User: A methionine at the very start of the target chain lies beside a run of mostly small and nonpolar strand residues. The target is the YlxP-like protein from Halarsenatibacter silvermanii, and I have a 94-residue minibinder designed for that site. How does it sit?

Target: MRVAAMRMEFFLPGVTSLKEKRMLLQSFKDKVDNDFNVSVSEVENQDLWQRSVIGVASVSSDKNQLEKIFSAIIQRADETHGMELIDRKVNYY

Starting binder: SMSKEEKVLAMLLYFAALVKYMKSLEENGELNEKELKEVIDFIEYLAEVAKSLGKPEISEEFKKLAEELKEKGLKGPYEIMKKYYDKIMKIHNQ

Predicted structure:
Amino acid sequence: MRVAAMRMEFFLPGVTSLKEKRMLLQSFKDKVDNDFNVSVSEVENQDLWQRSVIGVASVSSDKNQLEKIFSAIIQRADETHGMELIDRKVNYY
Amino acid sequence: SMSKEEKVLAMLLYFAALVKYMKSLEENGELNEKELKEVIDFIEYLAEVAKSLGKPEISEEFKKLAEELKEKGLKGPYEIMKKYYDKIMKIHNQ
């Protein structure tokens, strides 16, 4: 059993309100939650409407599956309109 | 460095992932005593993390979960873990 987490920081250049931020982030979180066997949530409160930190955690029988899952989520983030992935960090346990 | 609240959120995120892992093991026919033991061991670790973060009520629920999983074995561990997930999230959101 392997446990891993990825911290993803986003820039949301078109967002002008907390409501717009919540809608965009919720859409991304729902897609990741539905398409991957992971847990996903916002893990830092930032006062900036154009910034967010999303945490993703997963448990798998082997590390290669975790690497594939996180790589796919990164690609999904890169393909998501209105959000720019500006930093990511993965920790394995 | 992470704040105490960020560490609590990370702990809960790990537990949510563990619940999904158990669901996957049951659905795929991959659940066995070895996998269950590793899950229980990680839950006991989370109990210690919760205690160290000043969350004794959550720590107690993790301990109760670990004991119930040991007692029930391979008989519906996902349903048991989901029950405790709902309890723990209720405590956290109070």
């Amino acid at each position: 059993m392997r446990v891993a987490a990825m911290r993803m920081e986003f820039f949301l250049p078109g967002v002008t309100s907390l409501k717009e931020k919540r809608m965009l982030l919720q859409s991304f979180k729902d897609k990741v939650d539905n398409d991957f066997n992971v847990s996903v949530s916002e893990v830092e409160n930032q006062d900036l409407w154009q910034r967010s930190v999303i945490g993703v955690a997963s448990v798998s029988s082997d590390k290669n599956q975790l690497e594939k899952i996180f790589s796919a989520i990164i690609q999904r983030a890169d393909e998501t309109h209105g959000m720019e992935l500006i930093d990511r960090k993965v920790n394995y346990y | 460095s992470m704040s105490k609240e960020e560490k609590v959120l990370a702990m809960l995120l790990y537990f949510a992932a563990l619940v999904k892992y158990m669901k996957s093991l049951e659905e795929n026919g991959e659940l066995n005593e070895k996998e269950l033991k590793e899950v229980i061991d990680f839950i006991e670790y989370l109990a210690e993390v919760a205690k160290s973060l000043g969350k004794p009520e959550i720590s107690e629920e993790f301990k109760k979960l670990a004991e119930e999983l040991k007692e029930k074995g391979l008989k519906g561990p996902y349903e048991i873990m989901k029950k405790y997930y709902d309890k723990i999230m209720k405590i956290h959101n109070q």

Expert: All the structures and outcomes here are computed predictions, and none has been measured in an experiment. The binder's first helix lies across the target's strands, with Leu13, Tyr14 and Ala17 around target Ala57. Binder Leu18 and Tyr21, joined by Glu38 and Phe42 from the second helix, surround that methionine, Met1.

User: Taking each binder mutation on the best design so far, what does Leu18 to Glu do?

Expert: It ranks far worse. Leu18 rests against target Met1 and Val59, and with glutamate the binder has no reliably predicted placement. Burying a charge between those greasy side chains is probably too costly.

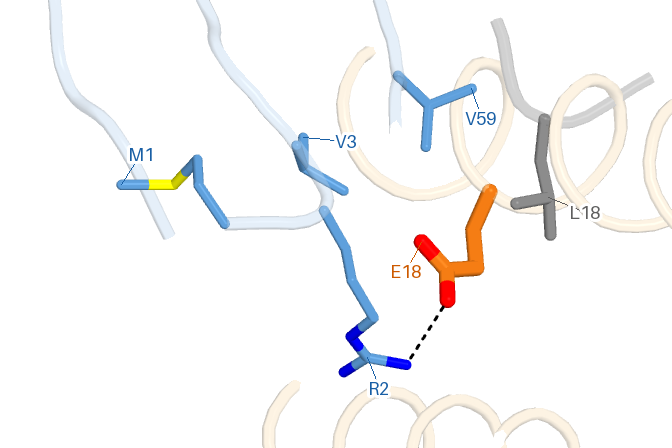
Leu18 to Glu near target Met1, Val3 and Val59, with the old side chain gray, the new one orange and target residues blue. Throughout, dashed lines are the polar contacts of just the one model drawn; the description keeps to bonds found in a majority of the models.

User: What about Leu9 to Lys with Glu61 to Leu?

Expert: This mutant ranks better and becomes the best design so far. Lys9 leans on target Val43 as leucine does, presumably through its hydrocarbon stem. Position 61, in the third helix, makes no lasting target contact either way. The contacts don't explain the gain, and neither mutation can take sole credit.

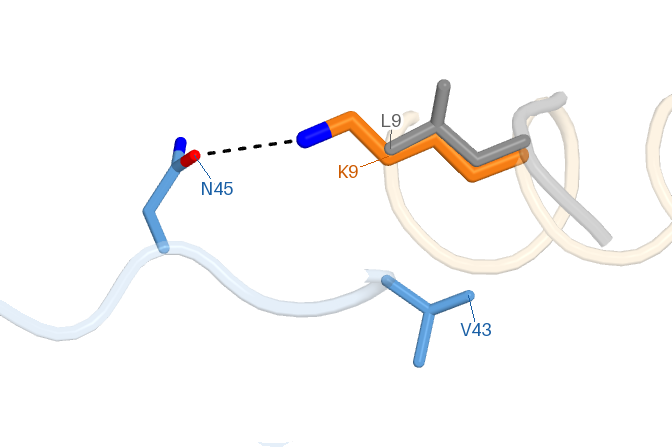
Leu9 to Lys beside target Val43 and Asn45.

User: And Ala17 to Leu with Phe42 to Trp?

Expert: The pair is predicted to be severely damaging. Ala17 fits against target Ala57 and Ser58, while Phe42 covers Met1 and Val3. The mutant has no dependable docked position, and either larger side chain could be crowding the interface.

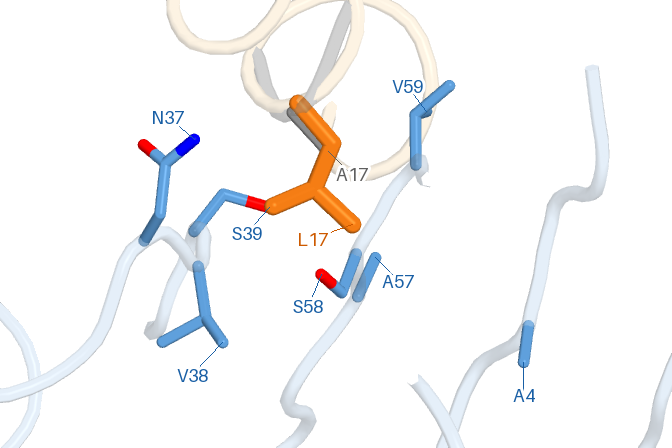
Ala17 to Leu, overlaid on the earlier design's pose, near target Ser39, Ala57 and Ser58.

User: How does Leu13 to Ile with Leu18 to Trp fare?

Expert: It ranks far worse. Leu13 spreads over target Ser39, Val40, Gly55, Val56 and Ala57, with a backbone hydrogen bond to Ser39. No convincing complex emerges for the mutant. Isoleucine's earlier branch may fit that surface poorly, or tryptophan may be too bulky beside target Met1.

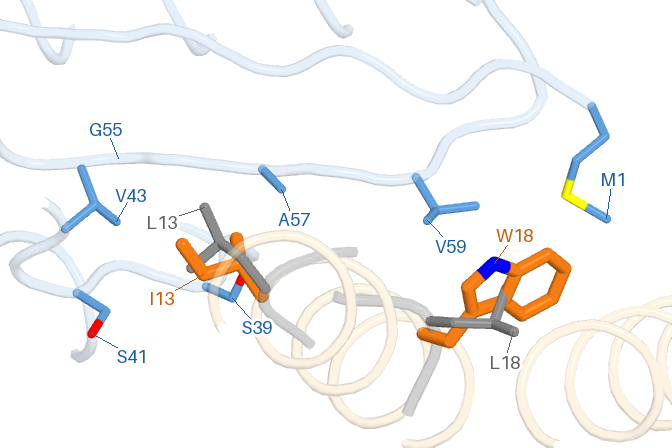
Leu13 to Ile and Leu18 to Trp near target Met1, Ser39, Ala57 and Val59.

User: Suppose Leu18 goes to Arg and Lys20 to Tyr?

Expert: The prediction is that this is highly damaging. Lys20 forms a salt bridge with target Asp33 and a hydrogen bond to the backbone of Val38. Tyrosine cannot supply that charge, and arginine brings one to the nonpolar spot by target Met1. Either might explain why the binding arrangement becomes uncertain.

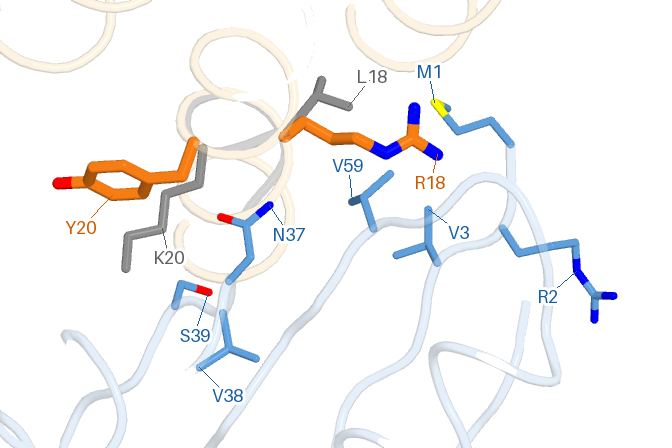
Lys20 to Tyr and Leu18 to Arg, overlaid on the earlier design's pose, near target Met1, Val38 and Val59.

User: What happens with Ala17 to Pro and Tyr21 to Trp?

Expert: That mutant ranks far worse. Tyr21 lies against target Met1, Val59 and Ser60, but the mutant's placement is too uncertain to read contacts from. Proline may distort the first helix where it meets the strands, and the larger ring may not fit.

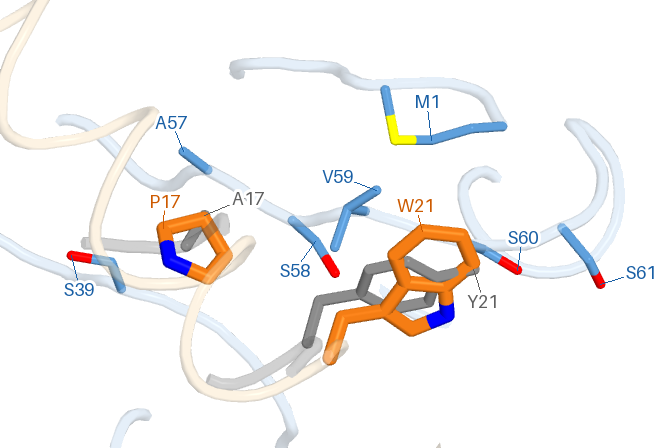
Ala17 to Pro and Tyr21 to Trp near target Met1, Ala57, Val59 and Ser60.

User: Leu13 to Asn together with Phe42 to Ile?

Expert: Together they are predicted to be very damaging, leaving no trustworthy pose. Asparagine puts a polar amide on the largely nonpolar patch around target Ala57, and isoleucine offers less surface to Met1 and Val3. Both are plausible causes.

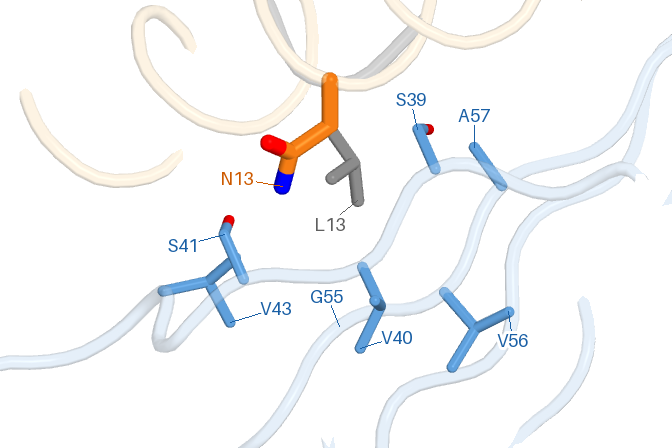
Leu13 to Asn, overlaid on the earlier design's pose, near target Ser39, Gly55 and Ala57.

User: How about Ala17 to Phe with Tyr21 to His?

Expert: It ranks far worse, and the binder finds no clear position. A phenyl ring probably lacks room against target Ala57 and Ser58, though the smaller, more polar histidine may also cover Met1 and Val59 less well.

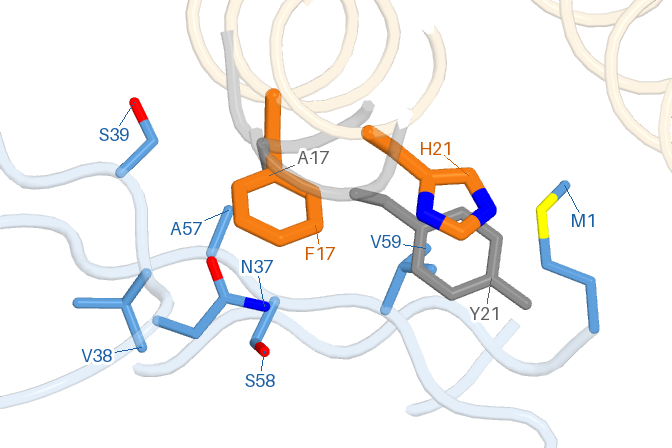
Ala17 to Phe and Tyr21 to His near target Met1, Ala57, Ser58 and Val59.

User: What does Glu38 to Tyr do alone?

Expert: A large drop in rank follows. Both side chains touch target Met1, but only glutamate hydrogen-bonds to its backbone. That suggests the polar bond matters, and an aromatic contact is no substitute.

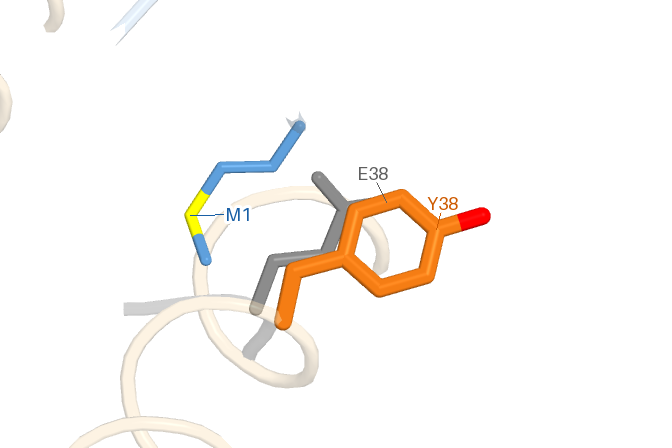
Glu38 to Tyr beside target Met1.

User: And Glu6 to Gln?

Expert: It is predicted to be tolerated, ranking about the same. Glu6, early in the first helix, sits against the similarly charged target Glu44. Glutamine keeps the contact without the charge, so that repulsion seems to cost little. The best design so far keeps Glu6.

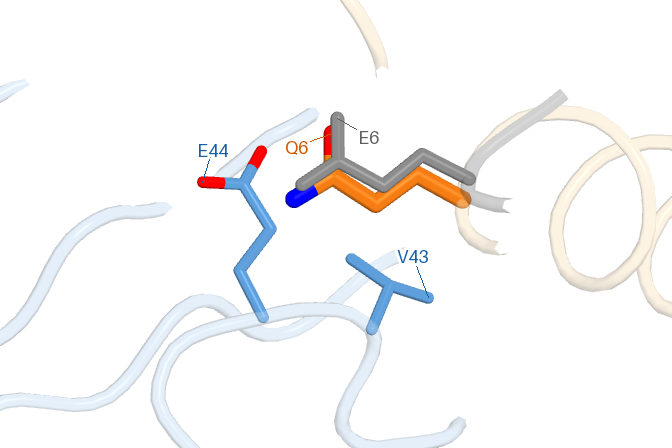
Glu6 to Gln beside target Val43 and Glu44.

User: What about Ala16 to Leu with Lys20 to Arg?

Expert: This one ranks worse. Leu16 presses on target Ser39, which alanine only grazes. Arg20 keeps the salt bridge to target Asp33 but loses the hydrogen bond to the Val38 backbone. Lysine may suit that geometry better, although the added bulk at position 16 could also be responsible.

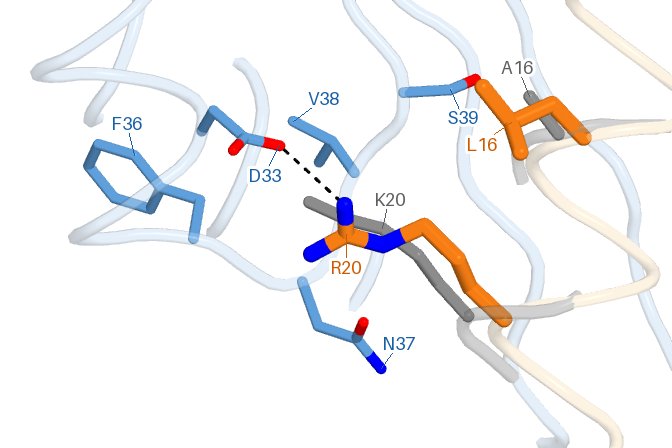
Lys20 to Arg and Ala16 to Leu near target Asp33, Val38 and Ser39.

User: How does Ala10 to Met do?

Expert: The mutation is predicted to be advantageous, and it joins Lys9 and Leu61 in the best design so far. Alanine has no consistent target contact, whereas methionine reaches target Val43, probably filling spare space. Binder Glu6 also gains contact with Val43 and a salt bridge to target Arg7.

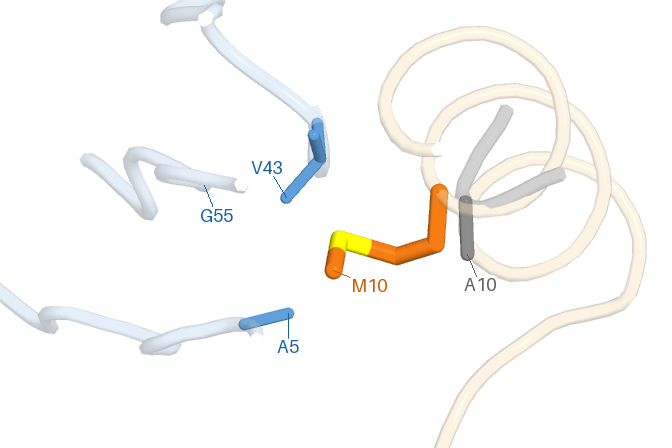
Ala10 to Met near target Ala5, Val43 and Gly55.

User: What if Ala17 becomes Arg and Leu18 becomes Ile?

Expert: The mutant ranks far worse. Arg17 adds a hydrogen bond to target Asn37 and contacts with Val38 and Ser39, while Ile18 keeps Met1 but loses Val59. Binder Tyr14 picks up target Ala4, but the hydrogen bonds from Leu13 to target Ser39 and from Lys20 to target Val38 disappear, as does Tyr21's contact with target Ser60. The helix seems to shift, giving up established contacts for new ones.

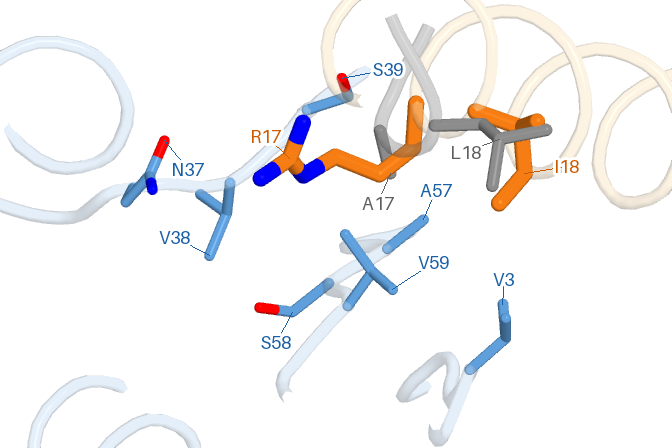
Ala17 to Arg and Leu18 to Ile near target Asn37, Ser39, Ala57 and Val59.

User: And Glu6 to Leu with Lys20 to Asp?

Expert: This combination is predicted to be strongly damaging. Leu6 still touches target Val43 and Glu44 but cannot pair with Arg7. Asp20 loses the links to target Asp33 and Val38 and only brushes Ser39. Losing either salt bridge could contribute. The backbone hydrogen bond to target Ser39 also moves from binder Leu13 to Ala17.

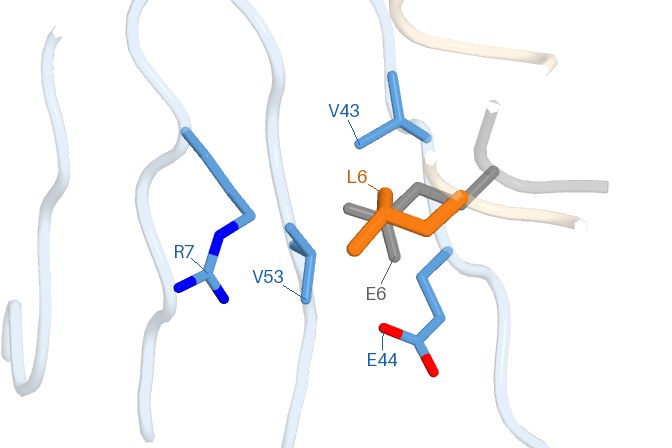
Glu6 to Leu near target Arg7, Val43 and Glu44.

User: What about Phe42 to Val by itself?

Expert: It ranks far worse. Valine still meets target Met1 but no longer reaches Val3, and the bond to target Ser39 again shifts to Ala17. This position apparently needs a side chain large enough to span both Met1 and Val3.

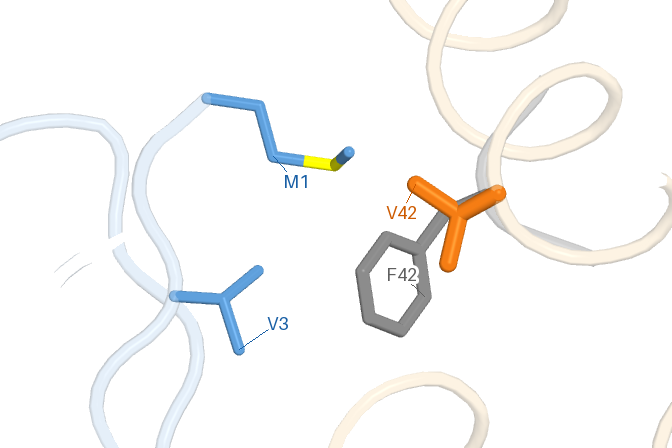
Phe42 to Val beside target Met1 and Val3.

User: And Glu6 to Pro with Phe42 to Asp?

Expert: These are predicted to be heavily damaging. Pro6 keeps target Glu44 but loses Arg7 and Val43, and Asp42 scarcely reaches Met1 and Val3. Binder Tyr14 loses target Ala5, and the Ser39 bond shifts as before. Given the valine result, a short, charged residue at position 42 could be enough to explain this.

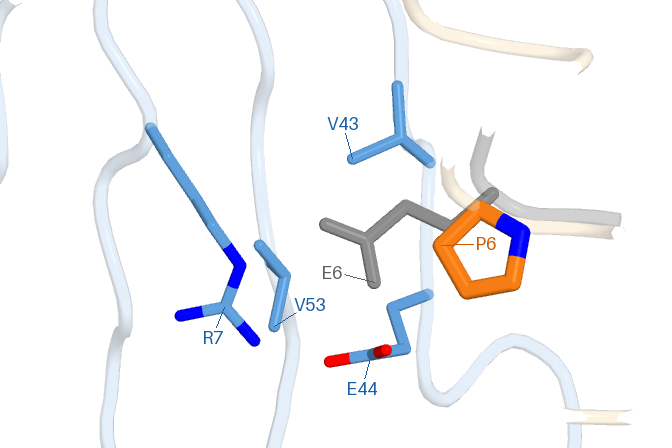
Glu6 to Pro near target Arg7, Val43 and Glu44.

User: What does Glu5 to Lys with Tyr14 to Ile do?

Expert: This mutant ranks far better, and both mutations are kept. Glu5 only skims target Val43, and Lys5 has no regular contact. Ile14 retains target Ala5 and Tyr93 but gives up tyrosine's contacts with Val3 and Ala57 and its hydrogen bond to Tyr93. The Ser39 bond moves to Ala17, as it also does in poorly ranked mutants, so the contacts don't account for the gain. A compact side chain may seat the helix better, or the charge reversal may help.

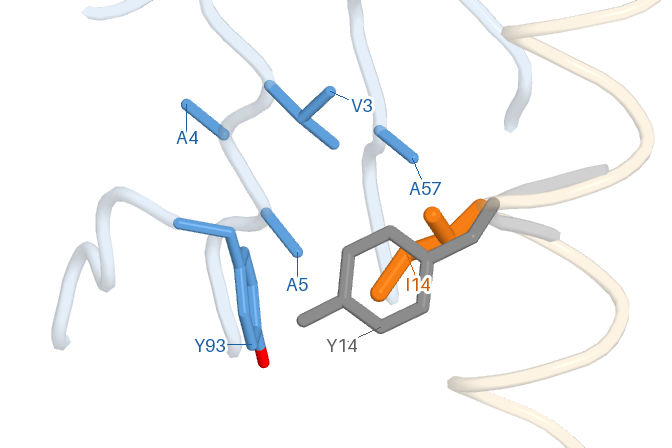
Tyr14 to Ile near target Val3, Ala5, Ala57 and Tyr93.

User: Which design comes out best overall?

Expert: The one combining Glu5 to Lys, Leu9 to Lys, Ala10 to Met, Tyr14 to Ile and Glu61 to Leu. It ranks far better than the start, with a confidently predicted interface.

Final binder: SMSKKEKVKMMLLIFAALVKYMKSLEENGELNEKELKEVIDFIEYLAEVAKSLGKPEISELFKKLAEELKEKGLKGPYEIMKKYYDKIMKIHNQ

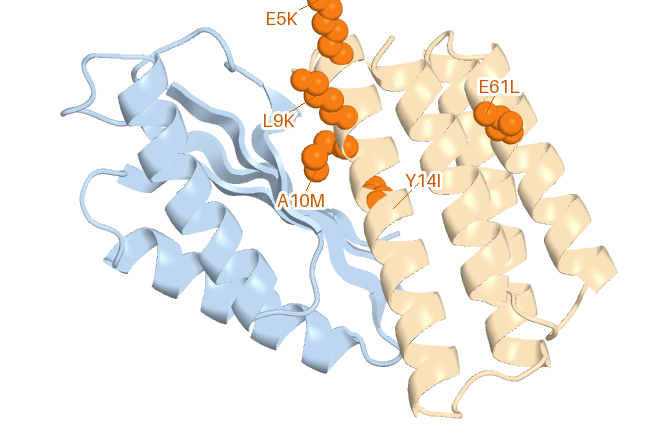
The whole final complex, with the target pale blue, the binder pale orange and side chains that differ from the start as orange spheres.

User: So what does this target want from a binder?

Expert: The predictions favor close nonpolar packing, edged by well-placed polar bonds. Around target Met1, they favor binder Leu18 reaching Val59, Phe42 reaching Val3, and Glu38 bonding to the Met1 backbone. Single mutations support each of these, and argue against a negative charge at 18, a small side chain at 42 and tyrosine at 38.

Along the strands, Met10 is favored over alanine for reaching target Val43. The best design also has Leu13 across the Gly55 to Ala57 patch, a compact Ile14 by target Ala5 and Tyr93, a small Ala17 against Ala57 and Ser58, and Tyr21 over Met1 and Val59. At the edges, binder Lys20 links target Asp33 to the Val38 backbone, and binder Glu6 pairs with target Arg7.

Mutants with bulk or proline at 17, or with Leu13, Lys20 or Tyr21 replaced, all rank lower. Those changes always come paired with another, so avoiding them is prudent, but their individual costs are unknown.